# Tuning a nanobody against a fungal TUDOR domain protein

The target is a hypervirulence associated protein TUDOR domain-containing protein from Dikarya, possibly a single domain of it. Its binding site combines strand residues with neighbouring loops.

Target sequence: MCDNKVTDKHENVINPGDYVGTKIRGGMHEGHVEEIIMDQKRAEEVAVKNPPKVRFKNKNGKMVAHNPSTLEINDTQ

Starting nanobody: EVQLLESGGGEVQPGGSLRLSCAASGFEFDGARLHWYRQAPGKQREWVSTILYDGTAFYAESVKGRFTISRDNAKNTLYLQMSSLRAEDTAVYYCARRNKDLGGRPVWGQGTLVTVKP

The two are predicted to dock like this:
Amino acid sequence: MCDNKVTDKHENVINPGDYVGTKIRGGMHEGHVEEIIMDQKRAEEVAVKNPPKVRFKNKNGKMVAHNPSTLEINDTQ
Amino acid sequence: EVQLLESGGGEVQPGGSLRLSCAASGFEFDGARLHWYRQAPGKQREWVSTILYDGTAFYAESVKGRFTISRDNAKNTLYLQMSSLRAEDTAVYYCARRNKDLGGRPVWGQGTLVTVKP
Repeated sequence: MCDNKVTDKHENVINPGDYVGTKIRGGMHEGHVEEIIMDQKRAEEVAVKNPPKVRFKNKNGKMVAHNPSTLEINDTQ
Repeated sequence: EVQLLESGGGEVQPGGSLRLSCAASGFEFDGARLHWYRQAPGKQREWVSTILYDGTAFYAESVKGRFTISRDNAKNTLYLQMSSLRAEDTAVYYCARRNKDLGGRPVWGQGTLVTVKP
């Protein structure tokens, strides 16, 4: 199983451009997926731990990364 | 109900170009995120490109610089302009939209075949 597919909490495949969200301590992180990080080399380059991670820009402009299984794709638009 | 109808596939030589179209109905096209996927023989379906409602586009690394996704909201039509085609681009191409009534799973068209032959 060496493909680049990751899924959200509802088992939907997450791709760049999907709008995702997750609750965090004190609020919510949400935004459009910019990158899915699958390997340790790339994870080190962007300073994230324990791939796979889904990387997106939050509403405040800060780049964040979360486990795919904690995210929910929002397709209500 | 959501309907998606792909067209524009065909045979093309390496280095050639094709434009795929996807006629859409049954949802608010102007506000939707829209996707292209492809499936080569014997392989899993893979994501190709996504376009947001405002025209912002995302591409799989394998197609960046060669494919352009676009939309025409007046015609409810999604496009994929493919150029510099390679043999590995041979696949059935699908347009897709996620459907909240299916728990966010994609709704697919029937697909259109693109064959890149010498």

All structures and binding effects here are computed rather than measured, so they may be mistaken. Each mutant is made from the incumbent, the best design so far, and compared with it. Mutations are always in the nanobody.

## Leucine 52 to tyrosine, arginine 98 to threonine

Leu52 in CDR2 rests on target Gly17 and His32. Arg98 in CDR3 forms a salt bridge with target Asp18, hydrogen-bonds to the Val13 backbone and lies against Ile73 and Asp75. What does replacing both do?

Result: The mutant ranks worse, with no reliable pose. Threonine cannot make the salt bridge, though either mutation could be responsible.

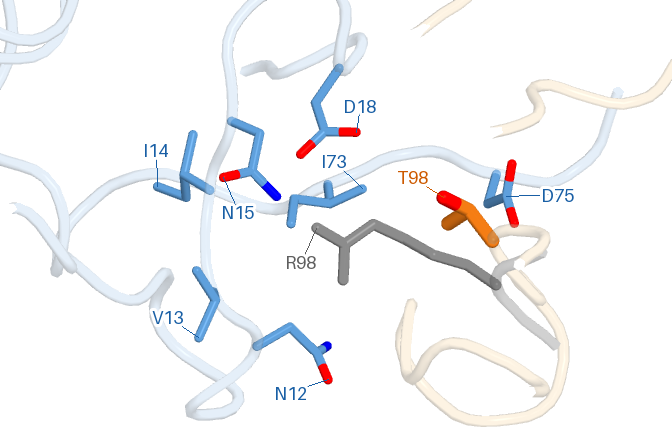
Arginine 98 to threonine is overlaid on the earlier pose near Val13 and Asp18, with the old side chain gray, the new orange and target residues blue. Only one of the repeated predictions is pictured each time, with dashes for its possible hydrogen bonds; the text follows the consensus of the predictions, so the two can differ.

## Arginine 105 to glutamine

Arg105 in CDR3 only grazes target Asn12. Does its charge matter?

Result: Predicted binding is about the same. The pose is uncertain, but the charge seems dispensable. The incumbent stays.

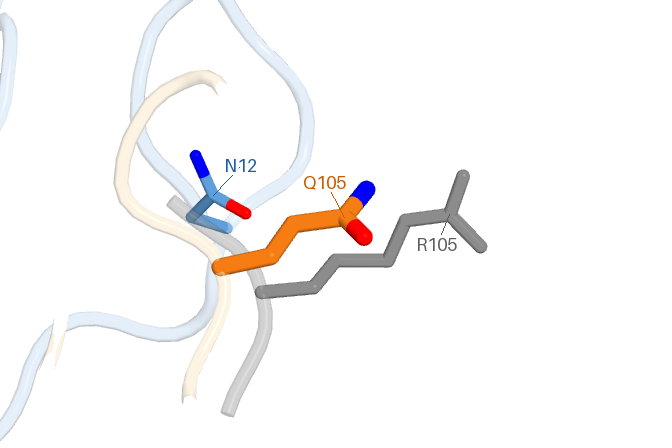
Arginine 105 to glutamine is shown with target Asn12.

## Arginine 33 to tyrosine, glycine 103 to glutamate

Arg33 in CDR1 forms a salt bridge with target Asp75 and hydrogen-bonds to the Asn74 backbone. In CDR3, the Gly103 backbone bonds to target Asn12. How do a ring and an acid fare?

Result: Predicted binding is weaker. Without a dependable pose, contacts cannot explain why.

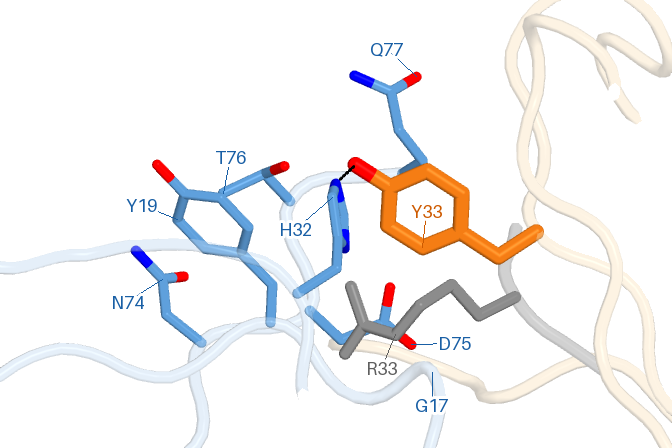
Arginine 33 to tyrosine appears with target Asn74 and Asp75.

## Threonine 50 to lysine

Thr50 in CDR2 sits against target Gly17. What does a long, charged side chain do here?

Result: It ranks worse and cannot be placed reliably. Lysine may be too large for a spot so near the target backbone.

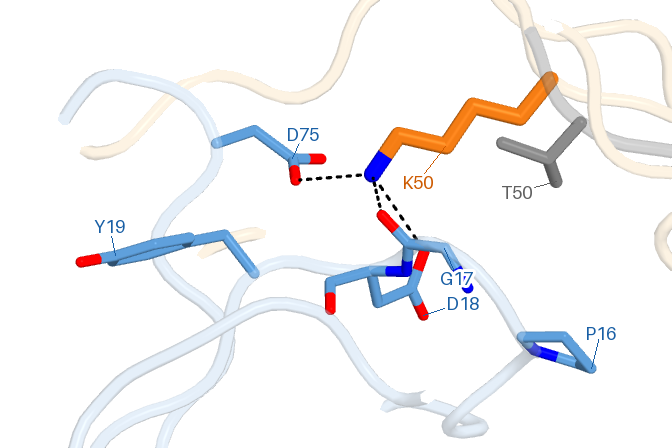
Threonine 50 to lysine is drawn with target Pro16 and Gly17.

## Leucine 52 to phenylalanine, phenylalanine 58 to tyrosine

In CDR2, Leu52 covers target Gly17 and His32, while Phe58 covers Pro16 and Gly17. What if both grow?

Result: The pair ranks worse, and its pose is unresolved. Added bulk at either position might disturb the fit around target Gly17.

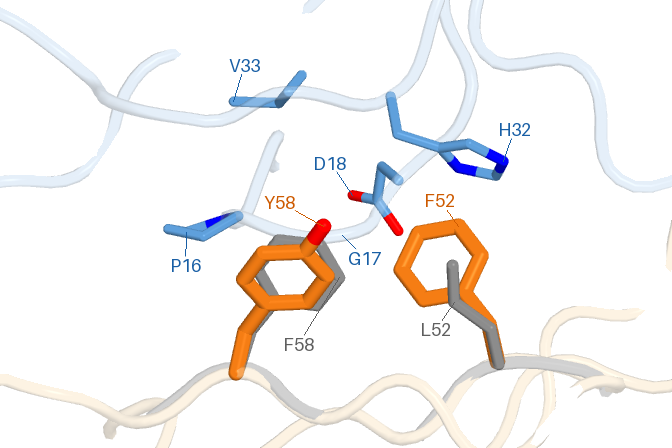
Leucine 52 to phenylalanine and phenylalanine 58 to tyrosine are overlaid on the earlier pose near target Pro16, Gly17 and His32.

## Arginine 105 to glycine

Arg105 brushes target Asn12. What happens without its side chain?

Result: The ranking hardly moves, and the incumbent stays. Gly105 still skims Asn12, and nanobody Arg33 gains contact with target Tyr19. The side chain at 105 apparently adds little.

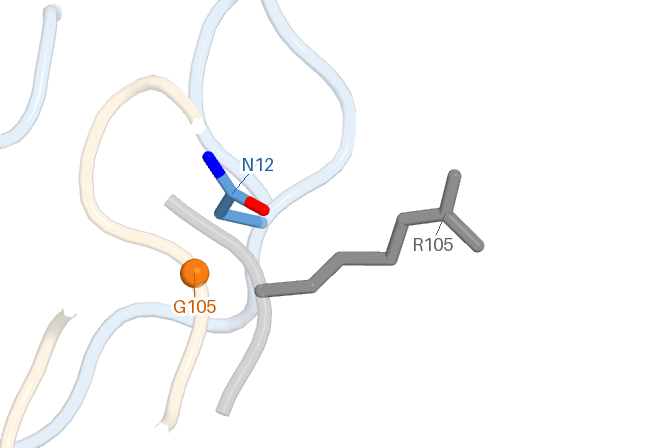
Arginine 105 to glycine is shown with target Asn12.

## Arginine 98 to glutamate

Arg98 pairs with target Asp18 and bonds to the Val13 backbone. What follows from reversing its charge?

Result: Predicted binding weakens, and no trustworthy pose emerges. Target Asp18 and Asp75 probably repel the glutamate.

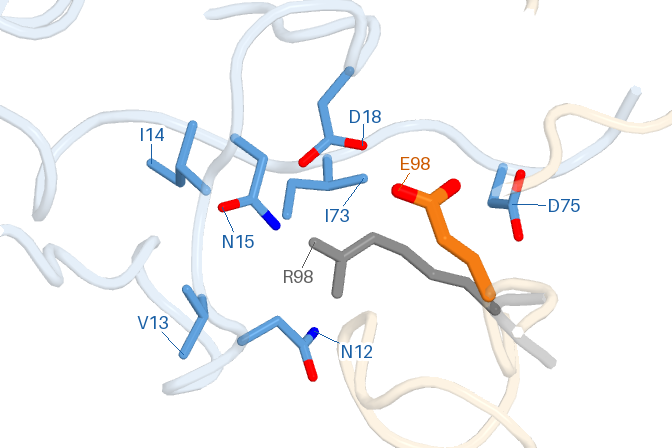
Arginine 98 to glutamate is overlaid on the earlier pose near target Asp18 and Asp75.

## Glutamate 28 to threonine, arginine 33 to isoleucine

In CDR1, Glu28 has no lasting contact, whereas Arg33 holds target Asn74 and Asp75. What does removing both charges do?

Result: The mutant ranks better and becomes the incumbent. Ile33 settles against target His32, while Thr28 makes no steady contact. Nonpolar packing may outweigh the lost salt bridge, or shedding an acid may suit this acidic site; the two effects cannot be separated.

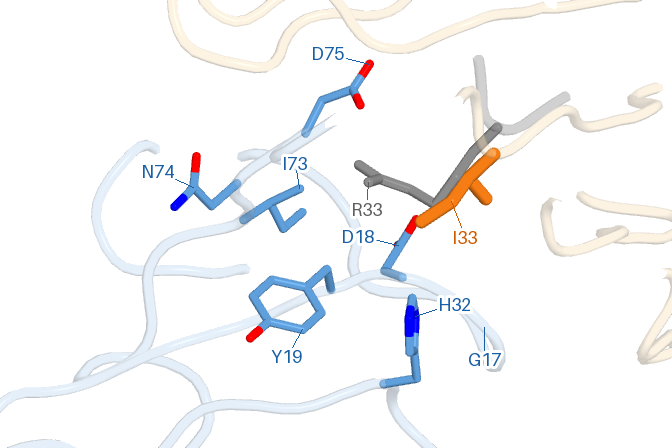
Arginine 33 to isoleucine appears with target His32, Asn74 and Asp75.

## Arginine 105 to lysine

Arg105 remains in marginal contact with target Asn12. Does another positive side chain behave differently?

Result: Predicted binding is essentially unchanged, so arginine stays. Lysine meets Asn12 just as lightly, again suggesting a tolerant position.

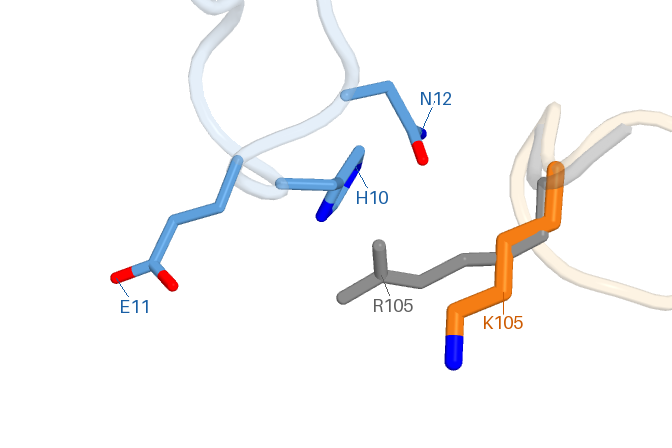
Arginine 105 to lysine is drawn with target His10, Glu11 and Asn12.

## Leucine 52 to asparagine, arginine 105 to serine

Leu52 lies on target Gly17 and His32, and Arg105 grazes Asn12. How do small polar replacements fare?

Result: They rank worse, with no clear pose. Given the tolerance at 105, losing leucine's nonpolar surface is the likelier cause.

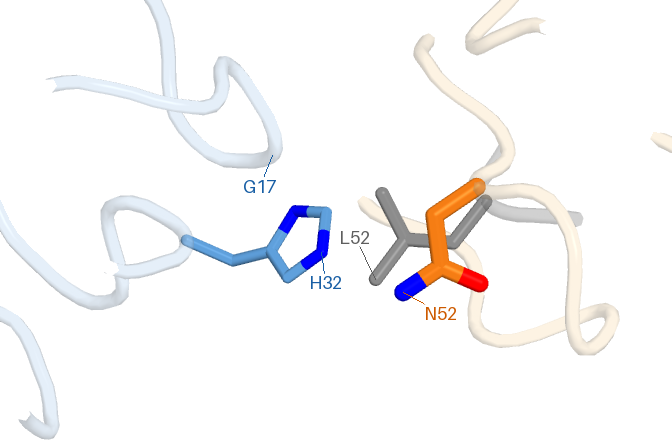
Leucine 52 to asparagine is shown with target Gly17 and His32.

## Histidine 35 to aspartate, phenylalanine 58 to isoleucine

His35 in CDR1 just reaches target Asp18, and Phe58 rests on Pro16 and Gly17. What happens when both rings go?

Result: Predicted binding is far weaker, and the pose is uncertain. Asp35 may repel target Asp18, and isoleucine may cover the proline less well than a flat ring.

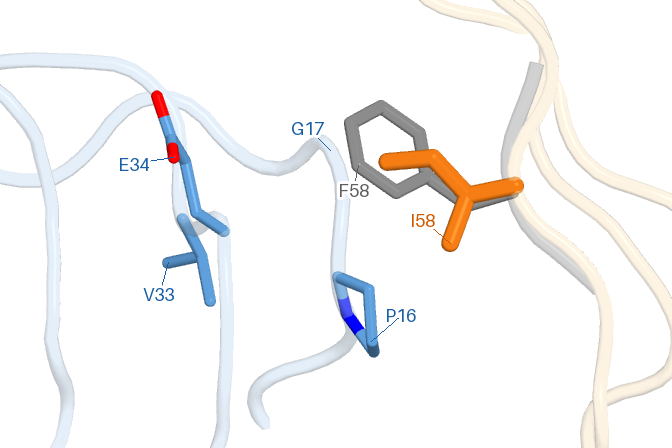
Phenylalanine 58 to isoleucine is overlaid on the earlier pose near target Pro16 and Gly17.

## Arginine 97 to histidine, arginine 98 to glutamate

In CDR3, Arg97 now forms a salt bridge with target Asp75, and Arg98 with Asp18. What does changing both do?

Result: The mutant ranks far worse and lacks a reliable pose. It probably loses both bridges while setting an acid against acids.

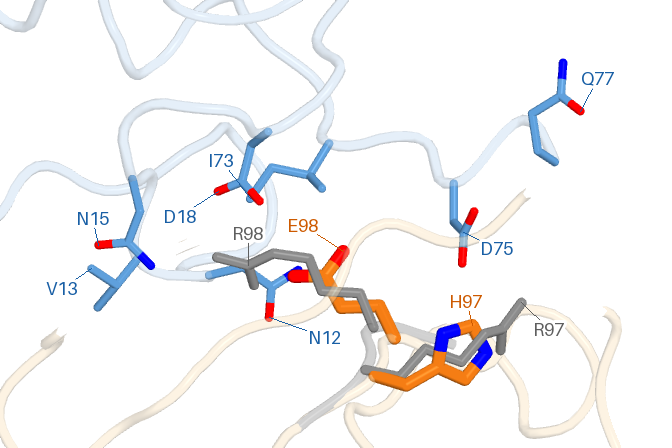
Arginine 97 to histidine and arginine 98 to glutamate are overlaid on the earlier pose near target Asp18 and Asp75.

## Threonine 28 to asparagine, histidine 35 to lysine

Thr28 has no steady partner, and His35 lightly touches target Asp18. How do an amide and an amine compare?

Result: Predicted binding is stronger, and both mutations carry forward. Lys35 forms a salt bridge with target Asp18 and a hydrogen bond to Asn15. Asn28 grazes target Gln77, which nanobody Lys100 now leans on. Lys35's bonds are a plausible explanation, although it is not tested alone.

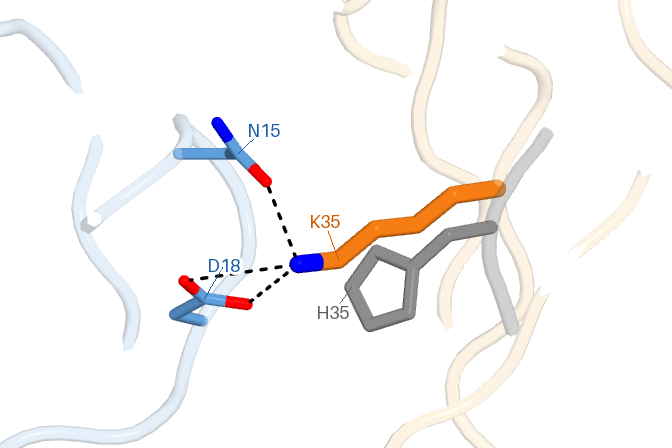
Histidine 35 to lysine appears with target Asn15 and Asp18.

## Asparagine 28 to tyrosine, glycine 103 to serine

Asn28 skims target Gln77, and the Gly103 backbone bonds to target Asn12. What do larger residues do?

Result: This mutant ranks far worse. Tyr28 still skims Gln77, but Ser103 only brushes Asn12. Hydrogen bonds also vanish from nanobody Lys35 and Tyr37 to target Asn15, and from Arg98 to target Val13. CDR3 may need glycine's flexibility, though tyrosine could contribute.

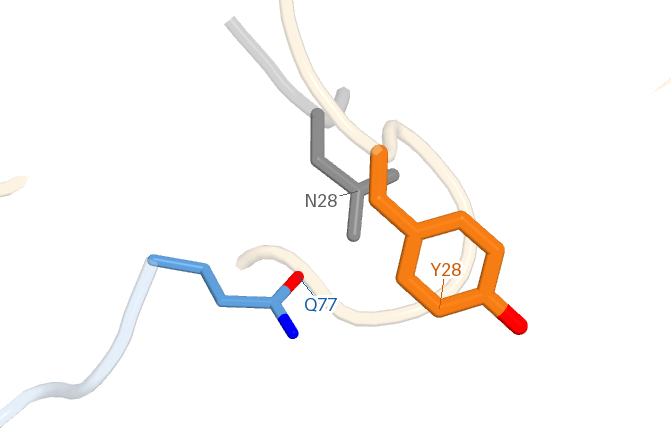
Asparagine 28 to tyrosine is drawn with target Gln77.

## Tyrosine 53 to histidine, arginine 98 to leucine

Tyr53 in CDR2 grazes target His32. Arg98 now bridges target Asp18 and Asp75 and bonds to Val13. How does the swap fare?

Result: Predicted binding is much weaker. The pose shifts, His53 has no steady contact, and Leu98 merely rests on Asp75. Nanobody Arg97 gains a salt bridge to target Asp75, but Lys35 loses its bond to target Asn15 and Lys100 leaves target Gln77. Losing Arg98's polar network is probably the larger cost.

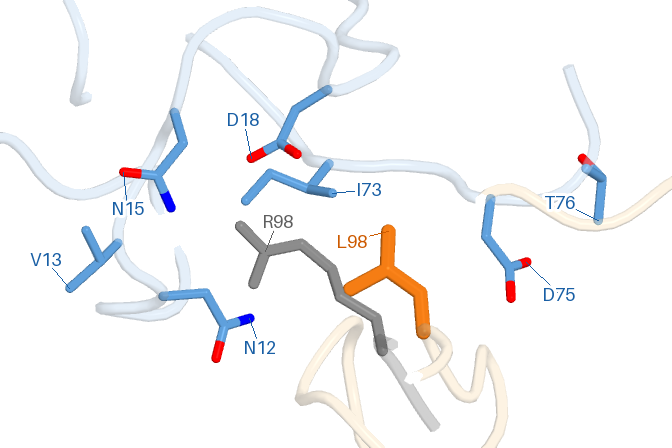
Arginine 98 to leucine is shown with target Val13, Asp18 and Asp75.

## Phenylalanine 27 to tyrosine, isoleucine 33 to methionine

In CDR1, Phe27 just reaches target Gln77, and Ile33 now lies against target Asp75. Do these conservative mutations matter?

Result: Together they rank worse. Tyr27 has no lasting contact, and Met33 only brushes the surface around target His32 and Asp75. Nanobody Lys35 and Tyr37 lose their bonds to target Asn15, as does Thr50 to target Pro16. Flexible methionine may seat the interface less firmly.

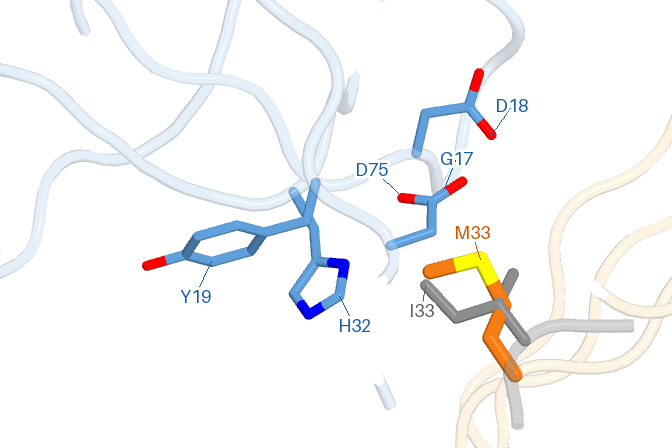
Isoleucine 33 to methionine appears with target Tyr19, His32 and Asp75.

## Glycine 104 to asparagine

Gly104 in CDR3 lightly touches target Asn12 and Thr76. What does adding a side chain do?

Result: The mutant ranks better and takes over as incumbent. Asn104 hydrogen-bonds to the backbone of target Ile73. This probably anchors the loop, outweighing the contact lost between nanobody Lys100 and target Gln77.

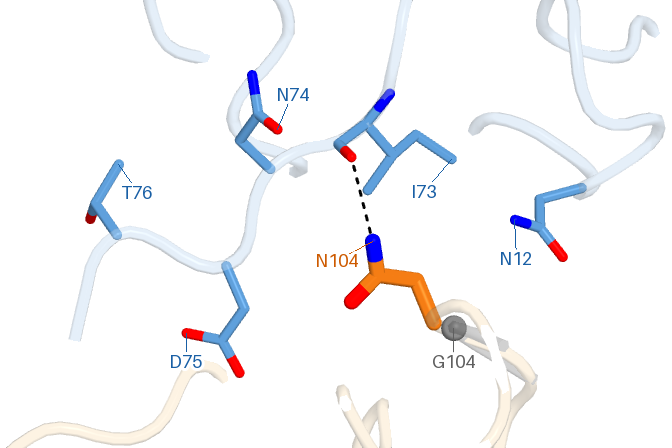
Glycine 104 to asparagine is drawn with target Asn12, Ile73 and Thr76.

## Threonine 50 to lysine, tyrosine 53 to histidine

Thr50 bonds to the target's Pro16 backbone and sits on Gly17. Tyr53 now hydrogen-bonds to target His32 and lies against it and Gln77. What follows from replacing both?

Result: Predicted binding is far weaker, with no dependable pose. Lysine may again crowd the site, and the shorter histidine may miss tyrosine's contacts.

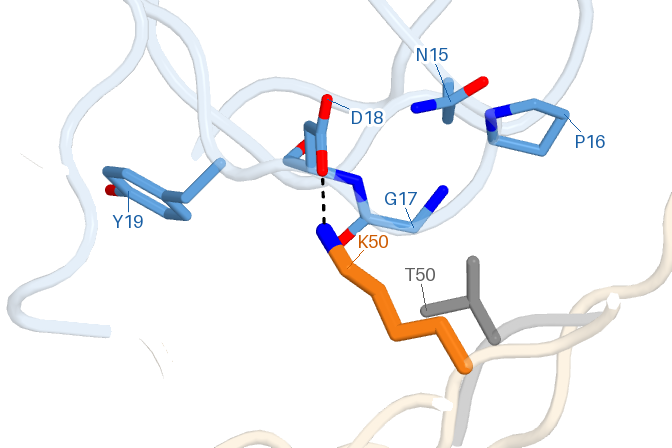
Threonine 50 to lysine is shown with target Pro16, Gly17 and Asp18.

## The final design

The best design ranks far better than the start, and its interface is predicted with confidence. It carries glutamate 28 to asparagine, arginine 33 to isoleucine, histidine 35 to lysine and glycine 104 to asparagine.

Final sequence: EVQLLESGGGEVQPGGSLRLSCAASGFNFDGAILKWYRQAPGKQREWVSTILYDGTAFYAESVKGRFTISRDNAKNTLYLQMSSLRAEDTAVYYCARRNKDLGNRPVWGQGTLVTVKP

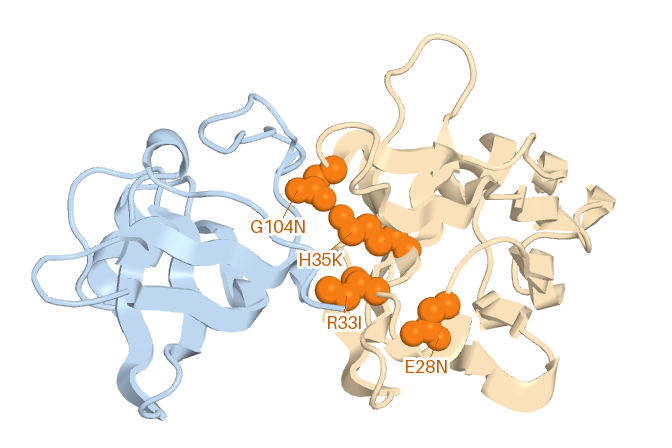
The final complex shows the target in pale blue, the nanobody in pale orange and the side chains that differ from the start as orange spheres.

## What this target wants

The predictions favor positive side chains at nanobody positions 35 and 98, where lysine and arginine converge on target Asp18. Around them, they favor hydrogen bonds from Lys35 and framework Tyr37 to target Asn15, from Tyr53 to target His32, and from the Gly103 backbone to target Asn12. Nanobody Thr50, Arg98, Lys100 and Asn104 bond to the target's backbone.

Target Pro16, Gly17 and His32 appear to suit close nonpolar cover, supplied by nanobody Trp47, Leu52 and Phe58. Isoleucine is the favored residue at 33, although it never changes alone, while 105 tolerates variety.

The predictions argue against glutamate at 98 and lysine at 50. With less certainty, because the mutations come in pairs, they also disfavor neutral residues at 98, an acid at 35, and replacing Leu52, Tyr53, Phe58 or Gly103.